Client: How can a small helical protein grip a surface that mixes hydrophobic side chains with charges of both signs? My target is microsporidian ribosomal protein L24: MKLNTSISSSRRKQRKKHFNAKSTDLTKQMTAPLSKALKEEIGIKRIPVRPNDIVLVRVGKYKKTEGKVVKVNRIARKICVEGVSITKKDGAVRYLGVHPSNLSIVRLSMEYDRNKVIEKIKGQ

My starting minibinder is: GFLDRLADRMYEIFKEMGEDYDIEEFSRYFYRFYYRYEREIRELAKKYSEEEMMRILERRFREYVEERRRQQ

Computed backbone of the complex, before any changes:
Amino acid sequence: MKLNTSISSSRRKQRKKHFNAKSTDLTKQMTAPLSKALKEEIGIKRIPVRPNDIVLVRVGKYKKTEGKVVKVNRIARKICVEGVSITKKDGAVRYLGVHPSNLSIVRLSMEYDRNKVIEKIKGQ
Amino acid sequence: GFLDRLADRMYEIFKEMGEDYDIEEFSRYFYRFYYRYEREIRELAKKYSEEEMMRILERRFREYVEERRRQQ
């Protein structure tokens, strides 16, 4: 965590002051590890999550839930997964965003030339 | 898109052929198939509709799974 300026000034007294990490240095923040079988077949350890990937929730209340990625929320740093949600009283679905570090990718979507992204990660 | 539908369909075929219901084991068959036939898939897209491509690739995938089983 980086602190950009020290103060503290009046506006902050409490906690936290750091909330100013540079987003470009964190472009990998939305990556998740691949499952063991995918690591073996694809040859990479992690990849940025994309809608339509299938992921397994590794920890928490929804542990062992497999589901398709519906949305990647980079602002909140959360991933919305089918099956990880609450149905509100009016029938609307609210996703309970999951941090990418708590997921394992079990099937990659190959749309949008995903193969090129994979090759770039391999260091080619 | 088509590739996601292809993966969904091949998973159903994998289950129909008596493989265990395990998406990680499926991934071994699917991605090996995909990389082996990637160029053919691109060439088929120039000549055939998505429905025709799906039927052709379903047949290829069944043959691929059978071939792998015979090598065991």

Consultant: It must cover the hydrophobic groups while giving nearby charges suitable partners. All structures and binding effects here are computed, not measured.

Client: The first trial makes the replacements L3F, A7G and E38Q. Originally L3 touches target M110 and E111, A7 meets target R107, and E38 hydrogen-bonds to target N115.

Consultant: Predicted affinity is much lower. G7 gains a backbone hydrogen bond to target R107, but F3 loses target E111 and Q38 loses target N115, which may outweigh it.

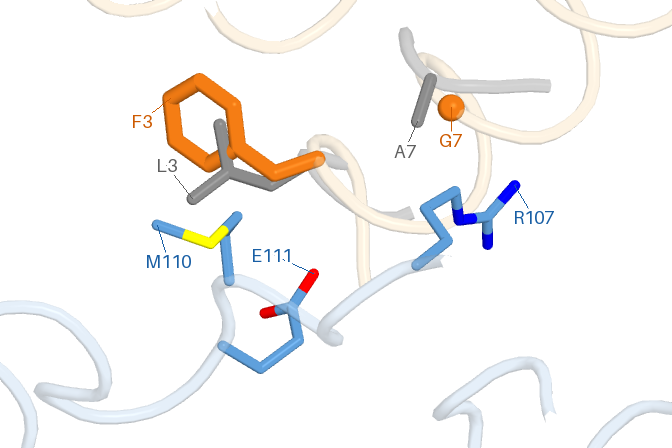
L3F and A7G near target R107, M110 and E111, with old side chains gray, new ones orange and target residues blue. Only one of the repeated predictions is pictured each time, with dashes for its possible hydrogen bonds; the text follows the consensus of the predictions, so the two can differ.

Client: What about D4Y, R32H and R42K? D4 hydrogen-bonds to target S109 and E111, R32 pairs with target E41, and binder R42 has no steady partner.

Consultant: These are strongly disfavored by the calculation. No reliable pose emerges, so lost polar contacts are only a possible cause.

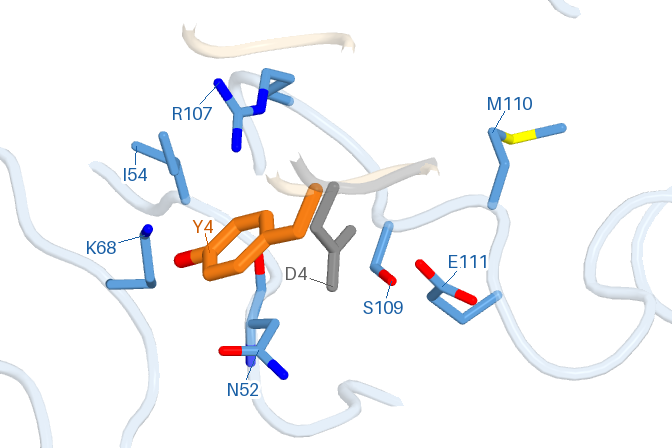
D4Y overlaid on the earlier pose, near target N52, S109 and E111.

Client: And L3I, E24Q and S27G? L3 touches target M110 and E111, E24 meets target S35 and A37, and S27 hydrogen-bonds to target V106's backbone.

Consultant: They are predicted to impair binding greatly. The binder's placement is uncertain, leaving no contacts to explain why.

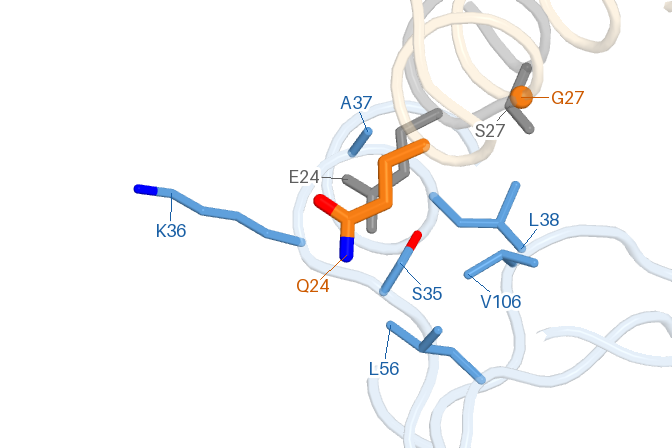
E24Q and S27G near target S35, A37 and V106.

Client: Take S27G with F30W and E51A. S27 has that bond to target V106; F30 and E51 lack steady contacts.

Consultant: This is predicted to improve binding and becomes the working design. G27 only grazes the target, but W30 lies against target R107 and M110 and hydrogen-bonds to target L108's backbone. Its broad ring and NH plausibly help, though no variant isolates it.

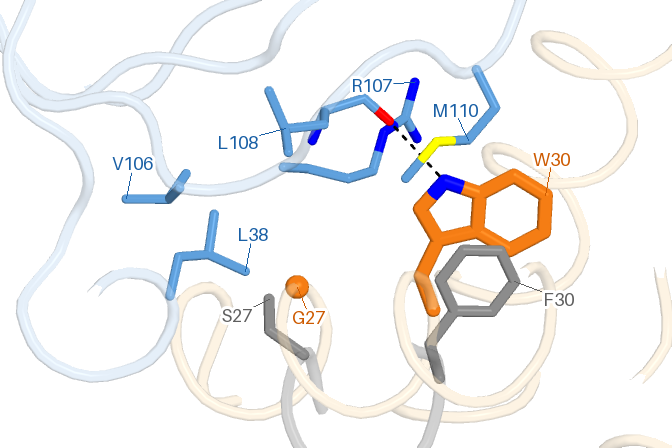
S27G and F30W near target V106, R107, L108 and M110.

Client: Next, D4N, A7F and Y21D? D4 now bonds to target N52, S109 and E111, A7 touches target R107, and Y21 hydrogen-bonds to target E66.

Consultant: The variant is far inferior by the score, without a dependable pose. Perhaps F7 crowds target R107, or target E66 repels D21.

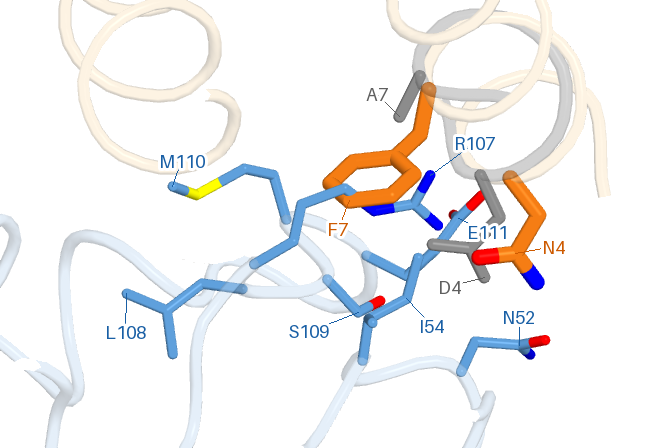
D4N and A7F overlaid on the earlier pose, near target N52, R107 and S109.

Client: Consider L3V, D4E, D8N and Y31G. L3 and D4 flank target E111, D8 pairs with target K68 and R107, and Y31 covers target E41, I42 and M110.

Consultant: They are predicted to destabilize the complex severely. The arrangement is unresolved, but removing both a charge and an aromatic ring could be costly.

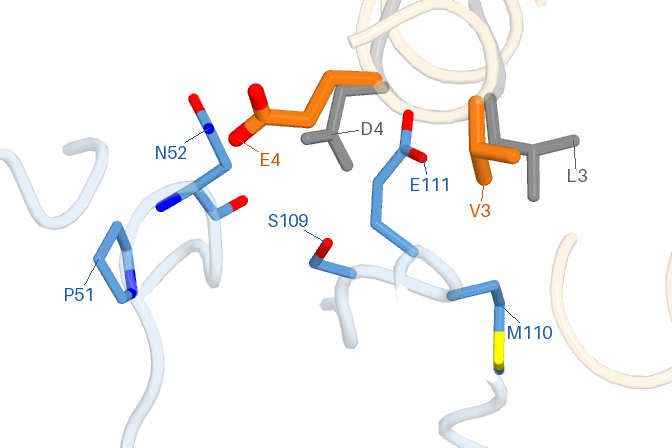
D4E and L3V overlaid on the earlier pose, near target N52, M110 and E111.

Client: How about L3Y, I23A and Y34L? L3 meets target M110 and E111, I23 covers target I54, E66 and V106, and Y34 touches target M110 and N115.

Consultant: Predicted affinity is lower. Y3 keeps leucine's contacts, but A23 hardly reaches the target and L34 retains only target M110. The smaller side chains probably cover too little.

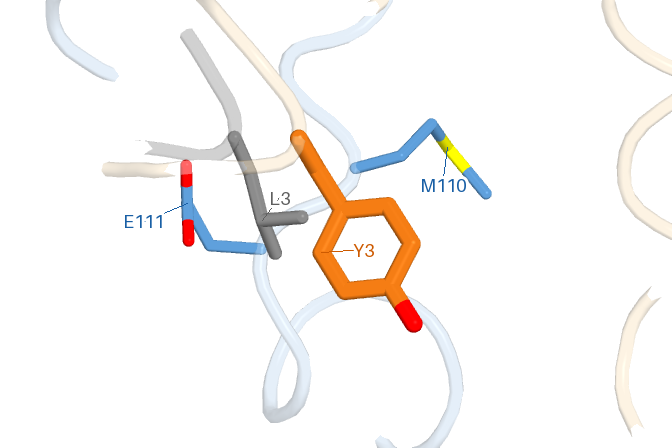
L3Y near target M110 and E111.

Client: And G1D, R28Y and R32S? G1's backbone bonds to target E111, R28 rests on target A37 and E41, and R32 forms a salt bridge with that glutamate.

Consultant: The calculation strongly disfavors them and yields no trustworthy pose. Stripping positive charge from beside an acidic patch is a plausible cause.

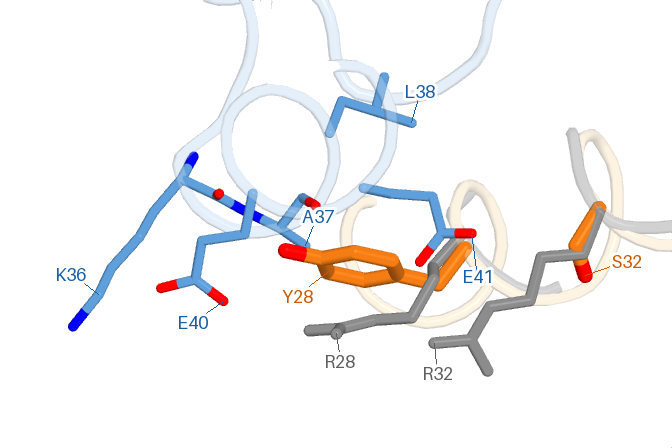
R28Y and R32S overlaid on the earlier pose, near target A37, E40 and E41.

Client: What of F2Y, D8E and Y34M? F2's backbone bonds to target E111, D8 pairs with target K68 and R107, and Y34 meets target M110 and N115.

Consultant: Mild as they look, they are predicted to impair binding greatly. With no settled pose, the cause is unclear.

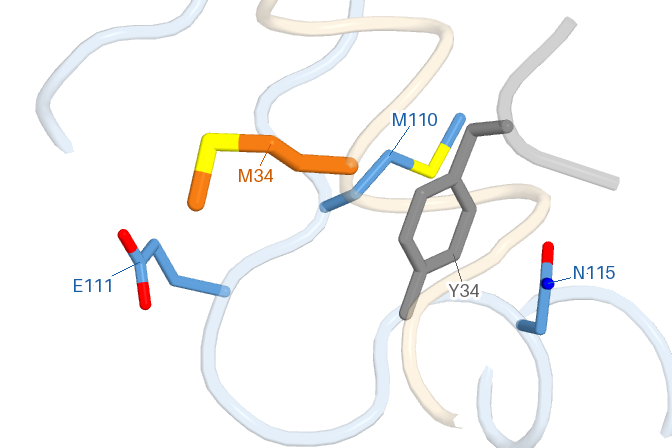
Y34M overlaid on the earlier pose, near target M110 and N115.

Client: Suppose L3M, D4F and Y35A. L3 touches target M110 and E111, D4 bonds to target N52, S109 and E111, and Y35 brushes target N115.

Consultant: That is inferior by the score. F4 reaches target N52, I54 and K68, but M3 loses target M110 and A35 makes no steady contact. Binder G1 and F2 release target E111, and D8 releases target K68. The new packing may not repay these losses.

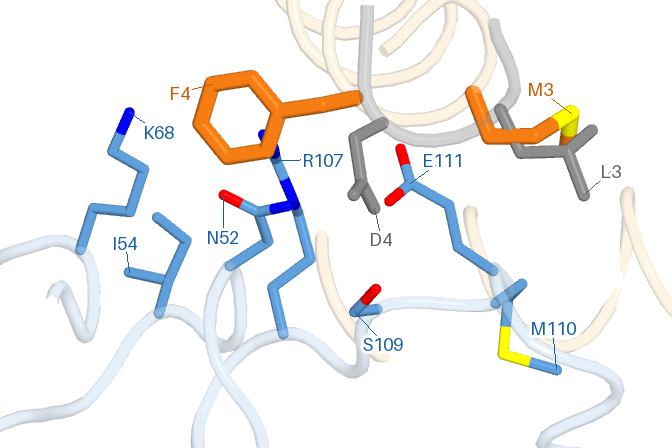
D4F and L3M near target N52, I54, K68 and E111.

Client: Then I23H, R32K and Y35I? I23 covers target I54, E66 and V106, R32 pairs with target E41, and Y35 grazes target N115.

Consultant: They are predicted to stabilize the complex and join the working design. H23 still touches target I54 and adds a hydrogen bond to target E66, while K32 and I35 preserve the old contacts. Histidine may suit this partly polar patch.

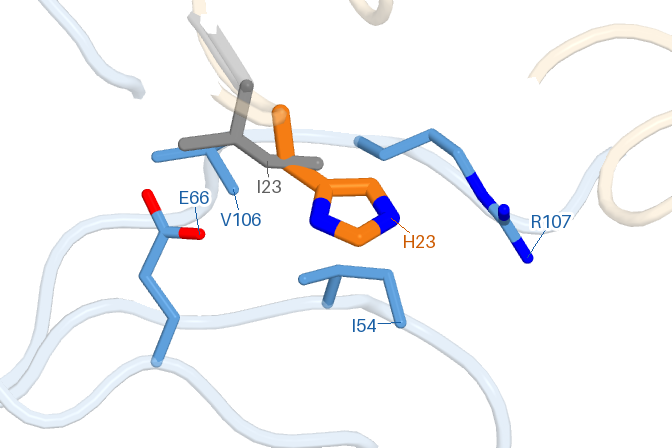
I23H near target I54, E66 and V106.

Client: What about M10L, D22G and K32R? M10 has no steady partner, D22 sits near target E66, and K32 pairs with target E41.

Consultant: Predicted affinity is higher, so these carry forward. L10 and G22 make no steady contact, while the restored R32 adds a hydrogen bond to target E41's backbone. That bond, or relief of repulsion from target E66, could contribute.

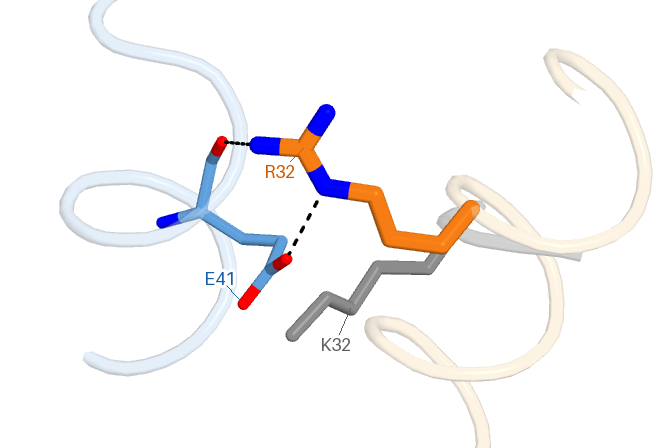
K32R near target E41.

Client: And E19G, D20P, Y21E and I35M? The first three occupy a loop without steady target contacts; I35 touches target N115.

Consultant: The calculation favors them, and they enter the working design. M35 keeps that contact, and binder H23 gains hydrogen bonds to target E66 and R107. The loop still stays clear, so it may help by positioning the adjoining helix.

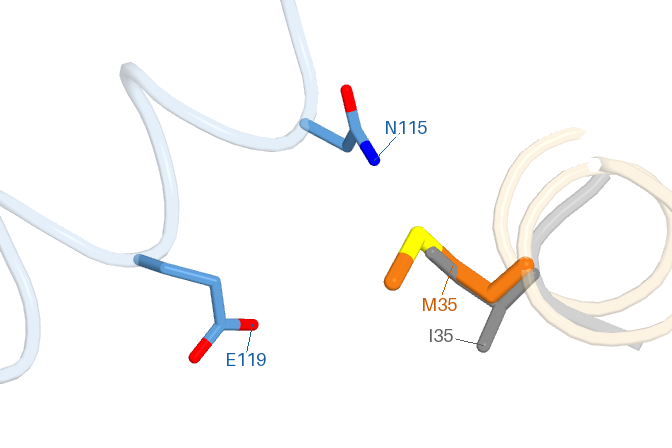
I35M near target N115 and E119.

Client: Consider R28Q, Y31R and Y34T. R28 pairs with target E40 and E41. Y31 covers target I42, M110 and I118 and bonds to target K122. Y34 meets target M110 and N115.

Consultant: These are predicted to impair binding. Q28 keeps only target A37, R31 only target I42, and T34 only target M110. Lost salt bridges and aromatic packing probably both matter.

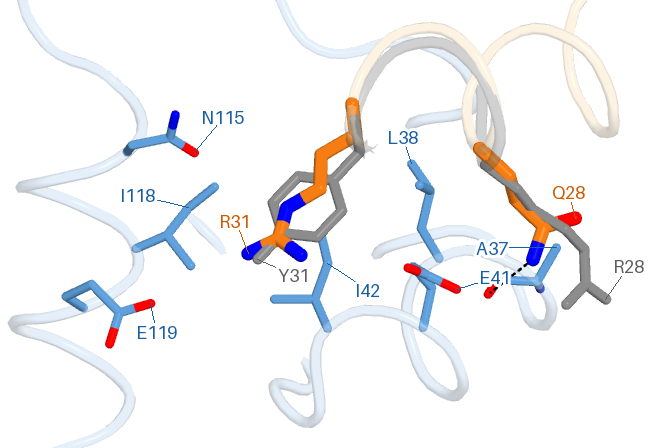
Y31R and R28Q near target A37, E41, I42 and I118.

Client: How about L3E, D4F and E24V? L3 touches target M110 and E111, D4 bonds to target N52, S109 and E111, and E24 meets target S35 and A37.

Consultant: Predicted affinity is about unchanged, so the working design stands. E3 bonds to target M110's backbone, F4 packs against target N52, I54 and K68, and V24 finds target V106. These gains may offset the same losses at binder G1, F2 and D8 seen earlier with D4F.

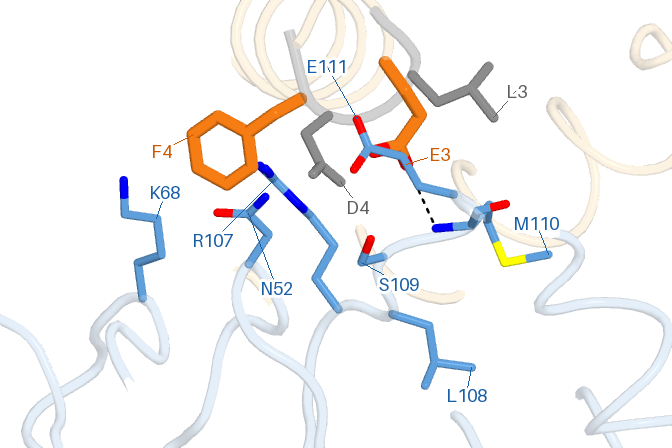
D4F and L3E near target N52, K68, M110 and E111.

Client: And F2L, Y34R and E38Q? F2's backbone bonds to target E111, Y34 touches target M110 and N115, and E38 bonds to that asparagine.

Consultant: The result is roughly equal by the score and is not adopted. L2 and Q38 keep their hydrogen bonds, and R34 still touches target M110, which may explain the tolerance.

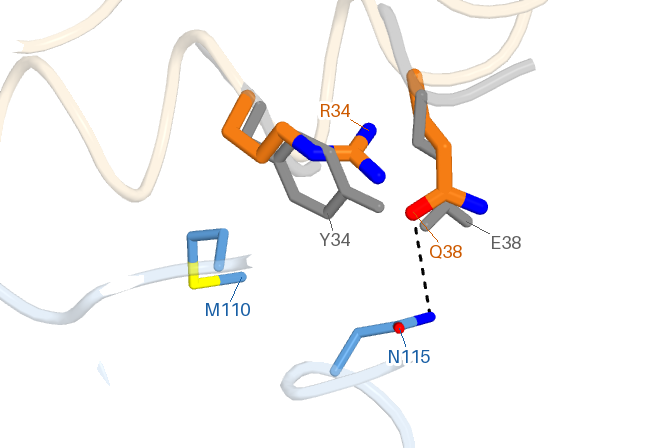
Y34R and E38Q near target M110 and N115.

Client: What about F2N, L3Y and Y31R? F2 and L3 bond to target E111, L3 also touches target M110, and Y31 contacts target I42, M110, I118 and K122.

Consultant: They are predicted to destabilize the complex. The backbone bonds survive, but Y3 and R31 both lose target M110. R31 bonds to target N115 yet sits near target K122, suggesting repulsion alongside poorer packing.

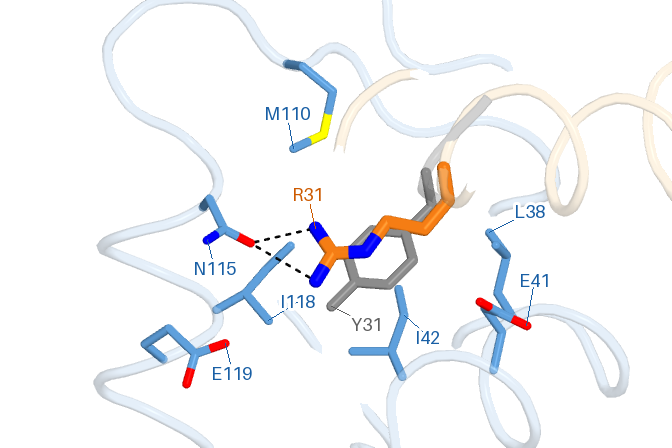
Y31R near target I42, M110, N115 and I118.

Client: Which design is best overall?

Consultant: The one completed by the loop replacements and I35M. Its modelled interface is confident, and it is predicted to bind far better than the start: GFLDRLADRLYEIFKEMGGPEGHEEFGRYWYRFYMRYEREIRELAKKYSEAEMMRILERRFREYVEERRRQQ

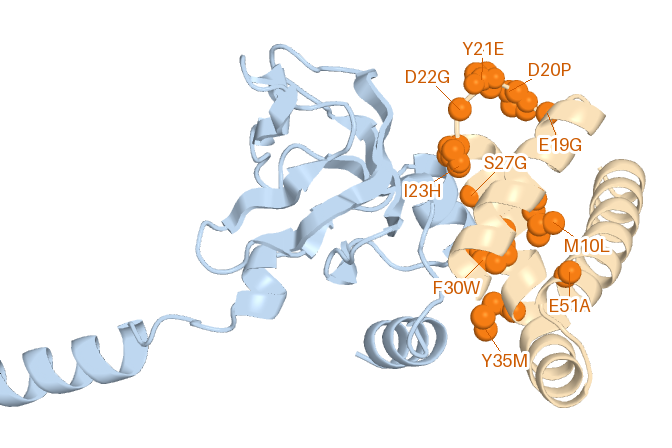
The final complex, target pale blue and binder pale orange, with side chains differing from the start as orange spheres.

Client: So what does this target want?

Consultant: The predictions favor aromatic cover around target M110, from binder W30 and Y31, and a hydrogen-bonding ring, H23, by target I54 and E66. They favor complementary charges: binder D8 facing target K68 and R107, and binder R28 and R32 facing target E40 and E41. The binder's N-terminal backbone holds target E111, while binder positions 2–4, 34 and 38 allow some variation.

Designs that shrink binder position 23, replace Y31 with arginine or glycine, or remove those charges are disfavored, and an acid at binder position 22, beside target E66, looks best avoided. Because the replacements come in groups, each residue's share remains an inference.